The nanobody covers a largely helical surface of FliS, a flagellar secretion chaperone from Alphaproteobacteria, where hydrophobic side chains lie among charged ones. All structures and outcomes described here come from computational prediction, and real binding may differ.

Target sequence: MSNGEKLDSLFLVDNKEATVGAINNIKKIIKLTLDQIEQLKSEKVHNSKSIELCQNTIKNLYMLINTIDKERNTTISKDLDYLYKHCLFAVVRVRDHKDFDFLDGCIQILSDITEGWDRVGSAVKKAPAFG

Starting nanobody: QVQLQESGGGLVQAGGSLRLSCAASGRTDSIKVMGWFRQAPGKEREFVTAINWSDGSTNYADSVKGRFTISRDNAKNTAYLQMNSLKPEDTAVYYCAGSRLSRATHYFFYPYWGQGTQVTVSS

Backbone model:
């Protein structure tokens, strides 16, 4: 385990299931957010429906930010906070300024965060559970 | 599809210098940042430095600022880490890593890794 958190080896099974569950929940929120941003990008309109989509996307980004800071001052938590806030800024640019230029960056950010969680989830599943 | 190969590690006395190289090959067009991490026995892998491949901007861990310099040769797809004023606490396996994000400091964000090269600084 190399994510900056220490796990008690005596409880690896319990930690594995809870950890995988939390990762899957985070990935679900990211997927929904990605779908919303892809829709904003493909439609490229500014009307009451797209403003509502921005608001829902912003809500999901705040949910992601609020899941981060369980163990304060870890390097990963600071990077995630920064990256999610960049995505938040990008969606606010669409809502308030009709500026769609930052959305590709959001898509890349959220996709790479998902892949990072995929790597952690795979490592957790492969870690010795009873060793 | 991306291969990273480190070279240049070794044994050096405190106060000395080493230069590490990392050659990237394969489908390297997705890499936006090349970075260096290190891991001492029993410790978590930690960020050392990174360079943005397109604009050349750099980022350094506080513990190495002023002593280490990252540079790049885009024609060779190679990043270099010049390590000066080495200290025993710099002893670690040094890993080259690549990220698709334009700025990343935690190993979580780096999908591509080299095999590592040992740097040992004796007192």
């Amino acid at each position: 385990m190399s994510n900056g958190e220490k796990l008690d080896s005596l409880f690896l099974v319990d930690n594995k299931e809870a950890t995988v569950g939390a990762i899957n929940n985070i990935k679900k929120i990211i997927k929904l957010t990605l779908d919303q941003i892809e829709q904003l990008k493909s439609e490229k309109v500014h009307n009451s429906k797209s403003i509502e989509l921005c608001q829902n996307t912003i809500k999901n980004l705040y949910m992601l930010i609020n899941t981060i800071d369980k163990e304060r001052n870890t390097t990963i938590s600071k990077d995630l906070d920064y990256l999610y806030k960049h995505c938040l800024f990008a969606v606010v640019r669409v809502r308030d300024h009709k500026d769609f230029d930052f959305l590709d960056g959001c898509i890349q950010i959220l996709s790479d965060i998902t892949e990072g969680w995929d790597r952690v989830g795979s490592a957790v599943k492969k870690a010795p559970a009873f060793g | 599809q991306v291969q990273l190969q480190e070279s240049g590690g070794g044994l050096v006395q405190a106060g000395g210098s080493l230069r590490l190289s990392c050659a990237a090959s394969g489908r390297t067009d997705s890499i936006k940042v090349m970075g260096w991490f290190r891991q001492a026995p029993g410790k978590e892998r930690e960020f050392v430095t990174a360079i943005n491949w397109s604009d050349g901007s750099t980022n350094y861990a506080d513990s190495v600022k002023g002593r280490f310099t990252i540079s790049r040769d885009n024609a060779k797809n190679t990043a270099y880490l010049q390590m000066n004023s080495l200290k025993p606490e710099d002893t670690a396996v040094y890993y080259c890593a690549g990220s698709r994000l334009s700025r990343a400091t935690h190993y979580f964000f780096y999908p591509y890794w080299g095999q590592g090269t040992q740097v040992t600084v004796s007192s």

Residues are numbered sequentially along each chain, without an antibody numbering scheme. The starting binder meets the target through CDR3, between Arg100 and Phe109. Mutations always refer to the binder, and each design is built on and compared with the incumbent, the best design so far.

The first design, F109G, removes a ring that rests against the target's Ile76, Asp79, Leu80 and Leu83. The variant is predicted to perform worse than the incumbent. It has no reliable placement on the target, probably because glycine leaves a hydrophobic patch uncovered and makes the loop more flexible.

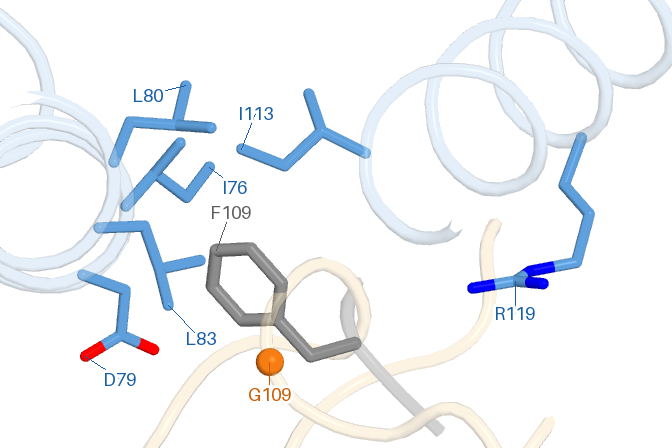
F109G is shown near target Ile76, Asp79, Leu80 and Leu83, with the old side chain gray, the new one orange and target residues blue. Dashes in these pictures mark polar contacts in a single prediction; the text follows the consensus of the predictions, so the two can differ.

In A104V+H106F, the original alanine grazes the target's Asp79, while the histidine lies against Thr75 and Ile76 and hydrogen-bonds to Asp79 through the backbone. The pair produces much tighter predicted binding and becomes the incumbent. The binder shifts: Val104 presses against Asp79, and Phe106 keeps the backbone bond while bridging the target's Ile76 and Val120. The binder's Phe108 leaves Ile76, Ile113 and Gly116 for new contacts with Arg119 and Ala123. A nonpolar ring plausibly suits isoleucine and valine better than histidine does, although this design cannot divide the credit between the mutations.

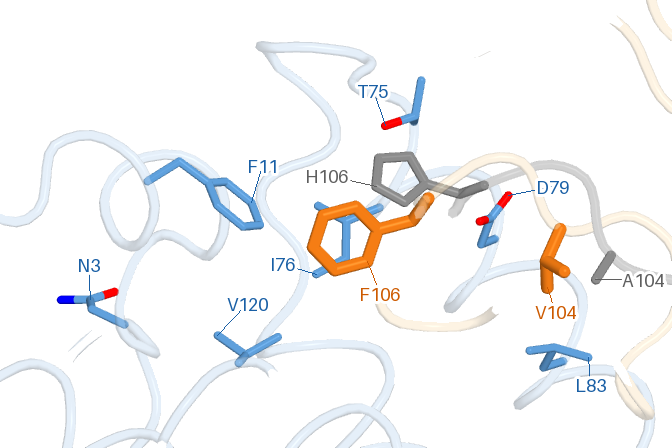
A104V+H106F is shown with target Thr75, Ile76, Asp79 and Val120.

R103A+V104Y alters an arginine lying against the target's Tyr82 and the valine touching Asp79. The combination is expected to hinder binding greatly. Both new residues only brush Asp79, and position 103 loses Tyr82. Alanine is presumably too short to replace arginine, while tyrosine's extra bulk finds no useful contact.

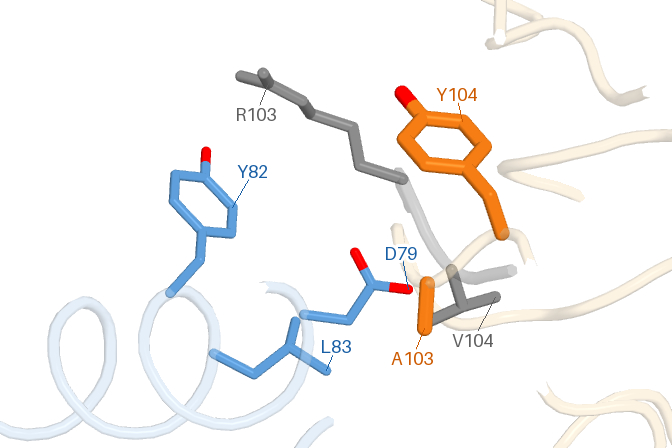
R103A+V104Y is shown with target Asp79, Tyr82 and Leu83.

R100N+F109M replaces the arginine that forms a salt bridge with the target's Asp112 and the ring now touching Ile76, Asp79, Leu80 and Gly116. In the model, the change seems to hurt severely, and no dependable complex emerges. Asparagine lacks arginine's charge and reach, and methionine lacks a flat, rigid face; either loss could be responsible.

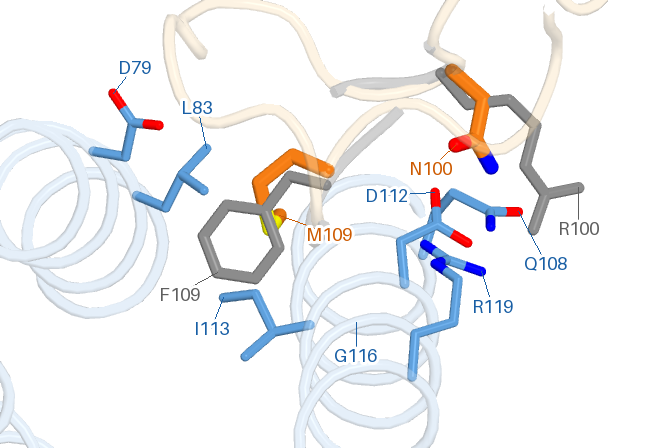
R100N+F109M, laid onto the earlier design's pose, is shown near target Asp79, Leu83, Asp112 and Gly116.

L101I+F109L changes the same ring together with a leucine seated against the target's Leu83, Ile109 and Asp112. With these mutations, the binder is predicted to hold the target far more loosely. Its position becomes uncertain. Both replacements remain hydrophobic, which suggests that shape matters at one or both sites: isoleucine branches nearer the backbone than leucine, and leucine is smaller than phenylalanine.

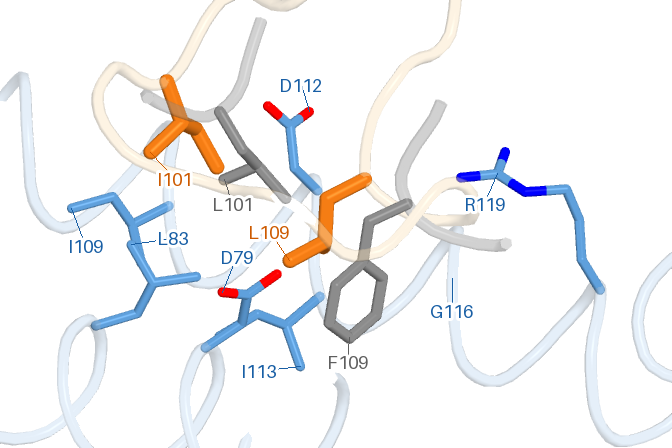
L101I+F109L is shown with target Leu83, Ile109, Asp112 and Gly116.

L101I+R103V again changes the leucine against the target's Leu83, Ile109 and Asp112, this time with the arginine beside Tyr82. Computed binding is far worse than that of the incumbent, and the model cannot place the variant with confidence. Two β-branched residues may constrain the loop, and valine gives up a positive charge near the target's Asp79, but their effects cannot be separated.

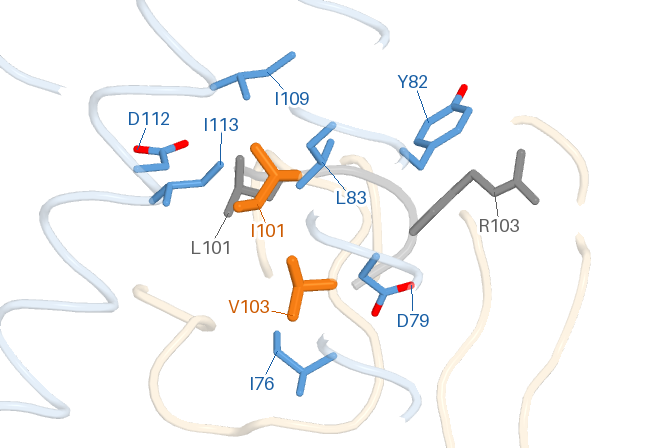
L101I+R103V is shown with target Asp79, Tyr82, Leu83 and Ile109.

N52R changes a CDR2 asparagine that has no steady contact with FliS. The variant is predicted to perform better and becomes the incumbent, carrying A104V+H106F with it. Arg52 itself only skims the target's Tyr82, too little to explain the gain. In CDR3, however, Arg103 forms a salt bridge with the target's Asp79 and Leu101 reaches Ile113, while Val104 and Phe109 lose contact with Asp79. The benefit may therefore be indirect, arising from how the loop settles.

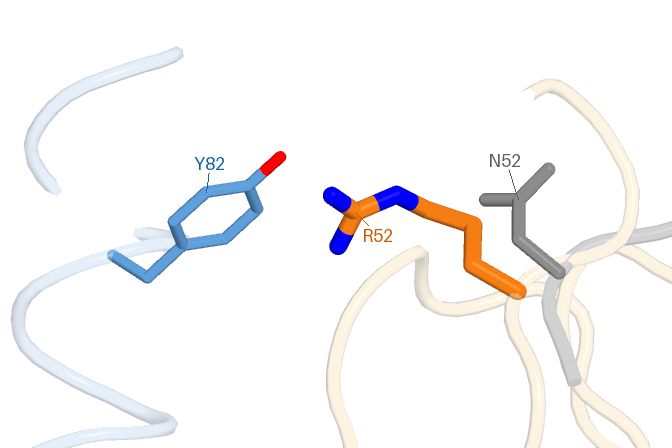
N52R is shown with target Tyr82.

F106W enlarges a ring that now sits among the target's Glu5, Leu10, Ile76 and Val120. The mutation produces much looser predicted binding, with no trustworthy pose. Since nothing else is mutated, the likely explanation is that this site accommodates phenylalanine but not the larger indole.

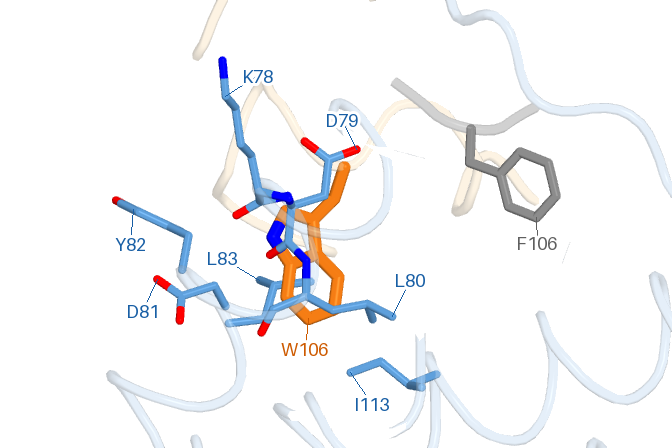
F106W, laid onto the earlier design's pose, is shown with target Lys78, Asp79, Leu80, Tyr82 and Leu83.

R100Q+T105L alters two polar contacts. Arg100 pairs with the target's Asp112 and makes a backbone hydrogen bond to Gln108, while Thr105 hydrogen-bonds to Asp79 through both backbone and side chain. For this binder, the pair is expected to hinder binding sharply, and the complex is no longer well defined. Glutamine cannot form a salt bridge and leucine has no hydroxyl, so both target aspartates probably lose a suitable partner.

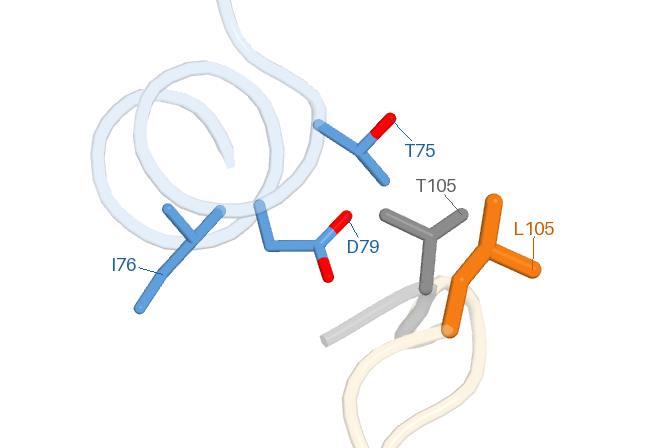
T105L is shown with target Thr75, Ile76 and Asp79.

L101Y+F106W puts larger aromatics in place of the leucine touching the target's Leu83, Ile109, Asp112 and Ile113 and the phenylalanine touching Glu5, Leu10, Ile76 and Val120. The change seems to hurt badly in the prediction, which offers no secure arrangement of the chains. Because F106W is damaging alone, this says little about tyrosine at 101.

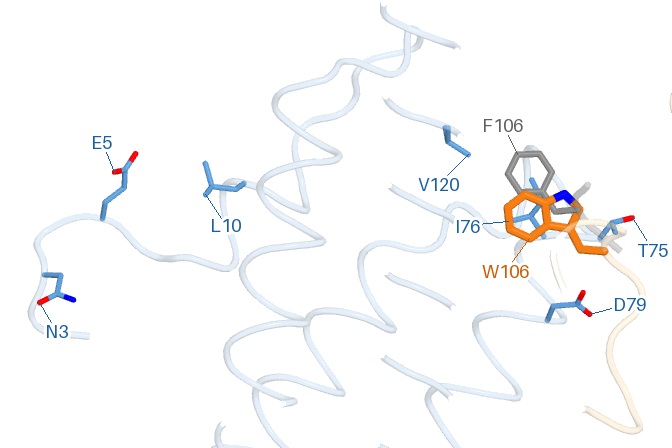
F106W is shown with target Glu5, Leu10, Ile76 and Val120.

F106S replaces that same ring, between the target's Glu5, Leu10, Ile76 and Val120, with a small polar side chain. The binder is then predicted to bind more loosely. It still docks, in a shifted pose where Ser106 touches Thr75 and Ile76 and makes a backbone hydrogen bond to Asp79, much as the original histidine does. The binder's Arg100 gains a salt bridge to Glu115 but loses its backbone bond to Gln108, and Leu101 and Arg103 give up contact with Ile113 and Asp79, respectively. Serine apparently fits but cannot reach Leu10 and Val120, making an undersized residue less costly here than an oversized one.

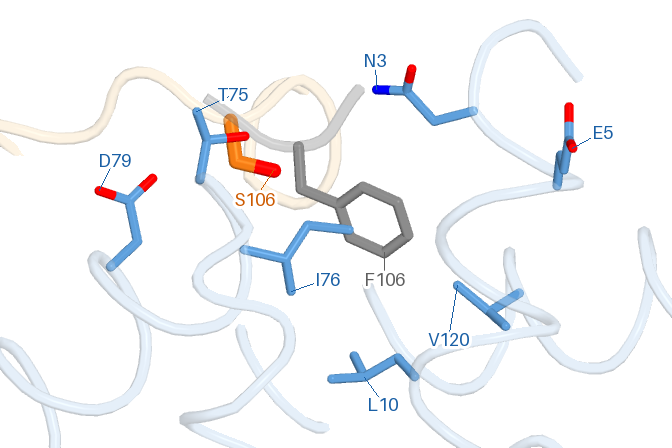
F106S is shown with target Glu5, Leu10, Thr75, Ile76, Asp79 and Val120.

R100S+F109W changes the arginine engaging the target's Gln108 and Asp112 and the ring now lying against Leu80, Ile113, Gly116 and Trp117. Modelled binding is far worse than that of the incumbent. Ser100 offers Asp112 a hydrogen bond in place of the salt bridge, while Trp109 hydrogen-bonds to Asp79 and keeps Leu80, Gly116 and Trp117 but loses Ile113. The pose shifts, bringing the binder's Val104 against Asp79 and Leu83 and breaking the Arg103 salt bridge. The new contacts seem poor compensation for the lost charge pairs.

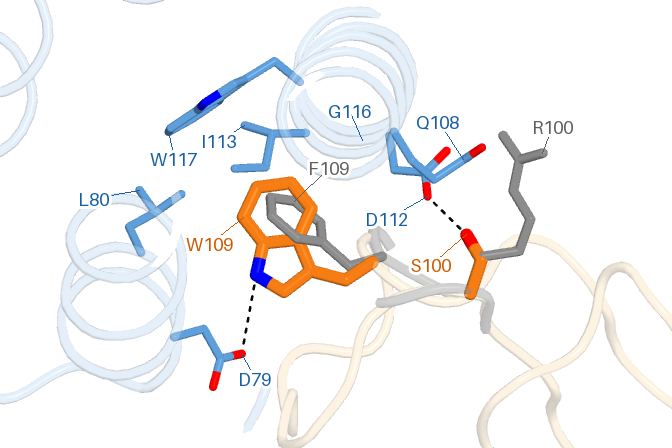
R100S+F109W is shown with target Asp79, Leu80, Asp112, Ile113 and Trp117.

L101F+R103K replaces the leucine against the target's Leu83, Ile109, Asp112 and Ile113, and the arginine that lies along Lys78 and Tyr82 while pairing with Asp79. The variant is predicted to perform far worse than the incumbent, and its docking is unresolved. Phenylalanine may crowd the leucine's site, or lysine, despite keeping the charge, may lack the reach and flat guanidinium group that suit Asp79 and Tyr82.

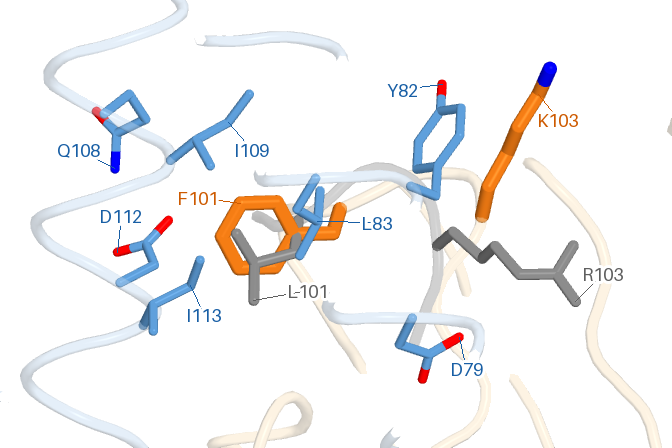
L101F+R103K is shown with target Asp79, Tyr82, Leu83, Ile109 and Ile113.

F109G returns in the present incumbent, where the ring contacts the target's Leu80, Ile113, Gly116 and Trp117. It produces much looser computed binding, again without a credible pose. The penalty is larger than in the starting design, perhaps because the present arrangement depends more on this ring as a hydrophobic anchor.

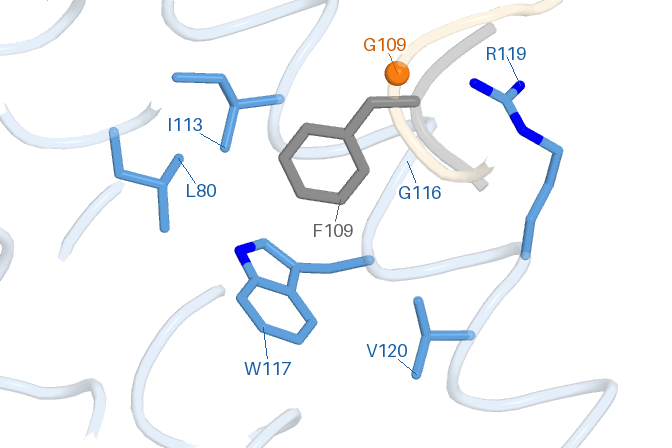
F109G, laid onto the earlier design's pose, is shown with target Leu80, Ile113, Gly116 and Trp117.

F108I+F109L makes both that ring and its neighbour aliphatic. Phe108 lies against the target's Leu7, Arg119, Val120 and Ala123, with a backbone hydrogen bond to Arg119. The pair is expected to hinder binding severely, and the model finds no convincing fit. The smaller side chains probably cover less of the hydrophobic surface, though the contribution of Phe108 is not isolated.

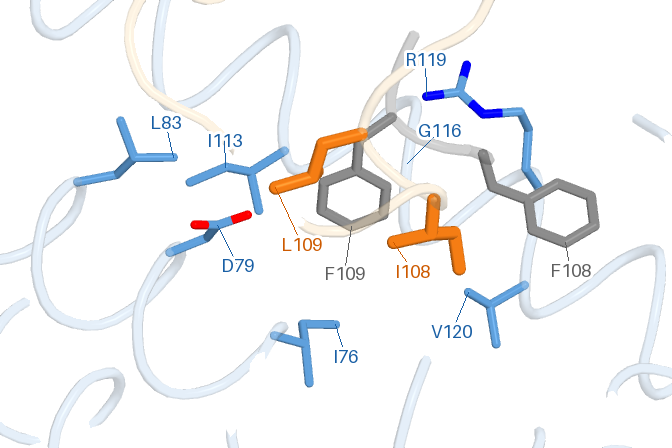
F108I+F109L is shown with target Ile113, Gly116, Arg119 and Val120.

The best design overall carries N52R+A104V+H106F. It is predicted to bind far better than the starting nanobody, with a confidently modelled interface in which CDR3 is joined by a framework contact between Phe47 and the target's Asn3.

Final nanobody: QVQLQESGGGLVQAGGSLRLSCAASGRTDSIKVMGWFRQAPGKEREFVTAIRWSDGSTNYADSVKGRFTISRDNAKNTAYLQMNSLKPEDTAVYYCAGSRLSRVTFYFFYPYWGQGTQVTVSS

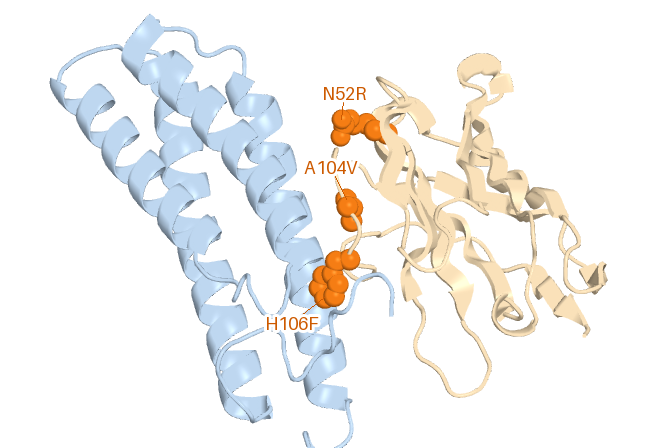
The final complex is shown with the target pale blue, the binder pale orange and the side chains that differ from the start as orange spheres.

The predictions favor a CDR3 that fits the hydrophobic surface of FliS closely and supplies partners for its aspartates. Phenylalanine is preferred at binder position 106, against the target's Leu10, Ile76 and Val120, where serine appears too small and tryptophan too large. Phe109 anchors the loop against Leu80, Ile113, Gly116 and Trp117, and Phe108 and Leu101 extend the cover toward Val120 and Ile109. On the polar side, the favored arrangement pairs the binder's Arg100 with the target's Asp112, and Arg103 and the Thr105 hydroxyl with Asp79. Arg52 seems to help indirectly, while the value of Val104 alone is unknown.

The evidence is firmest at 106 and 109, since the other CDR3 positions change only in pairs. Within that limit, the predictions argue against removing or resizing the phenylalanine rings, stripping the aspartates of their partners, or assuming that exchanges such as leucine to isoleucine or arginine to lysine are harmless.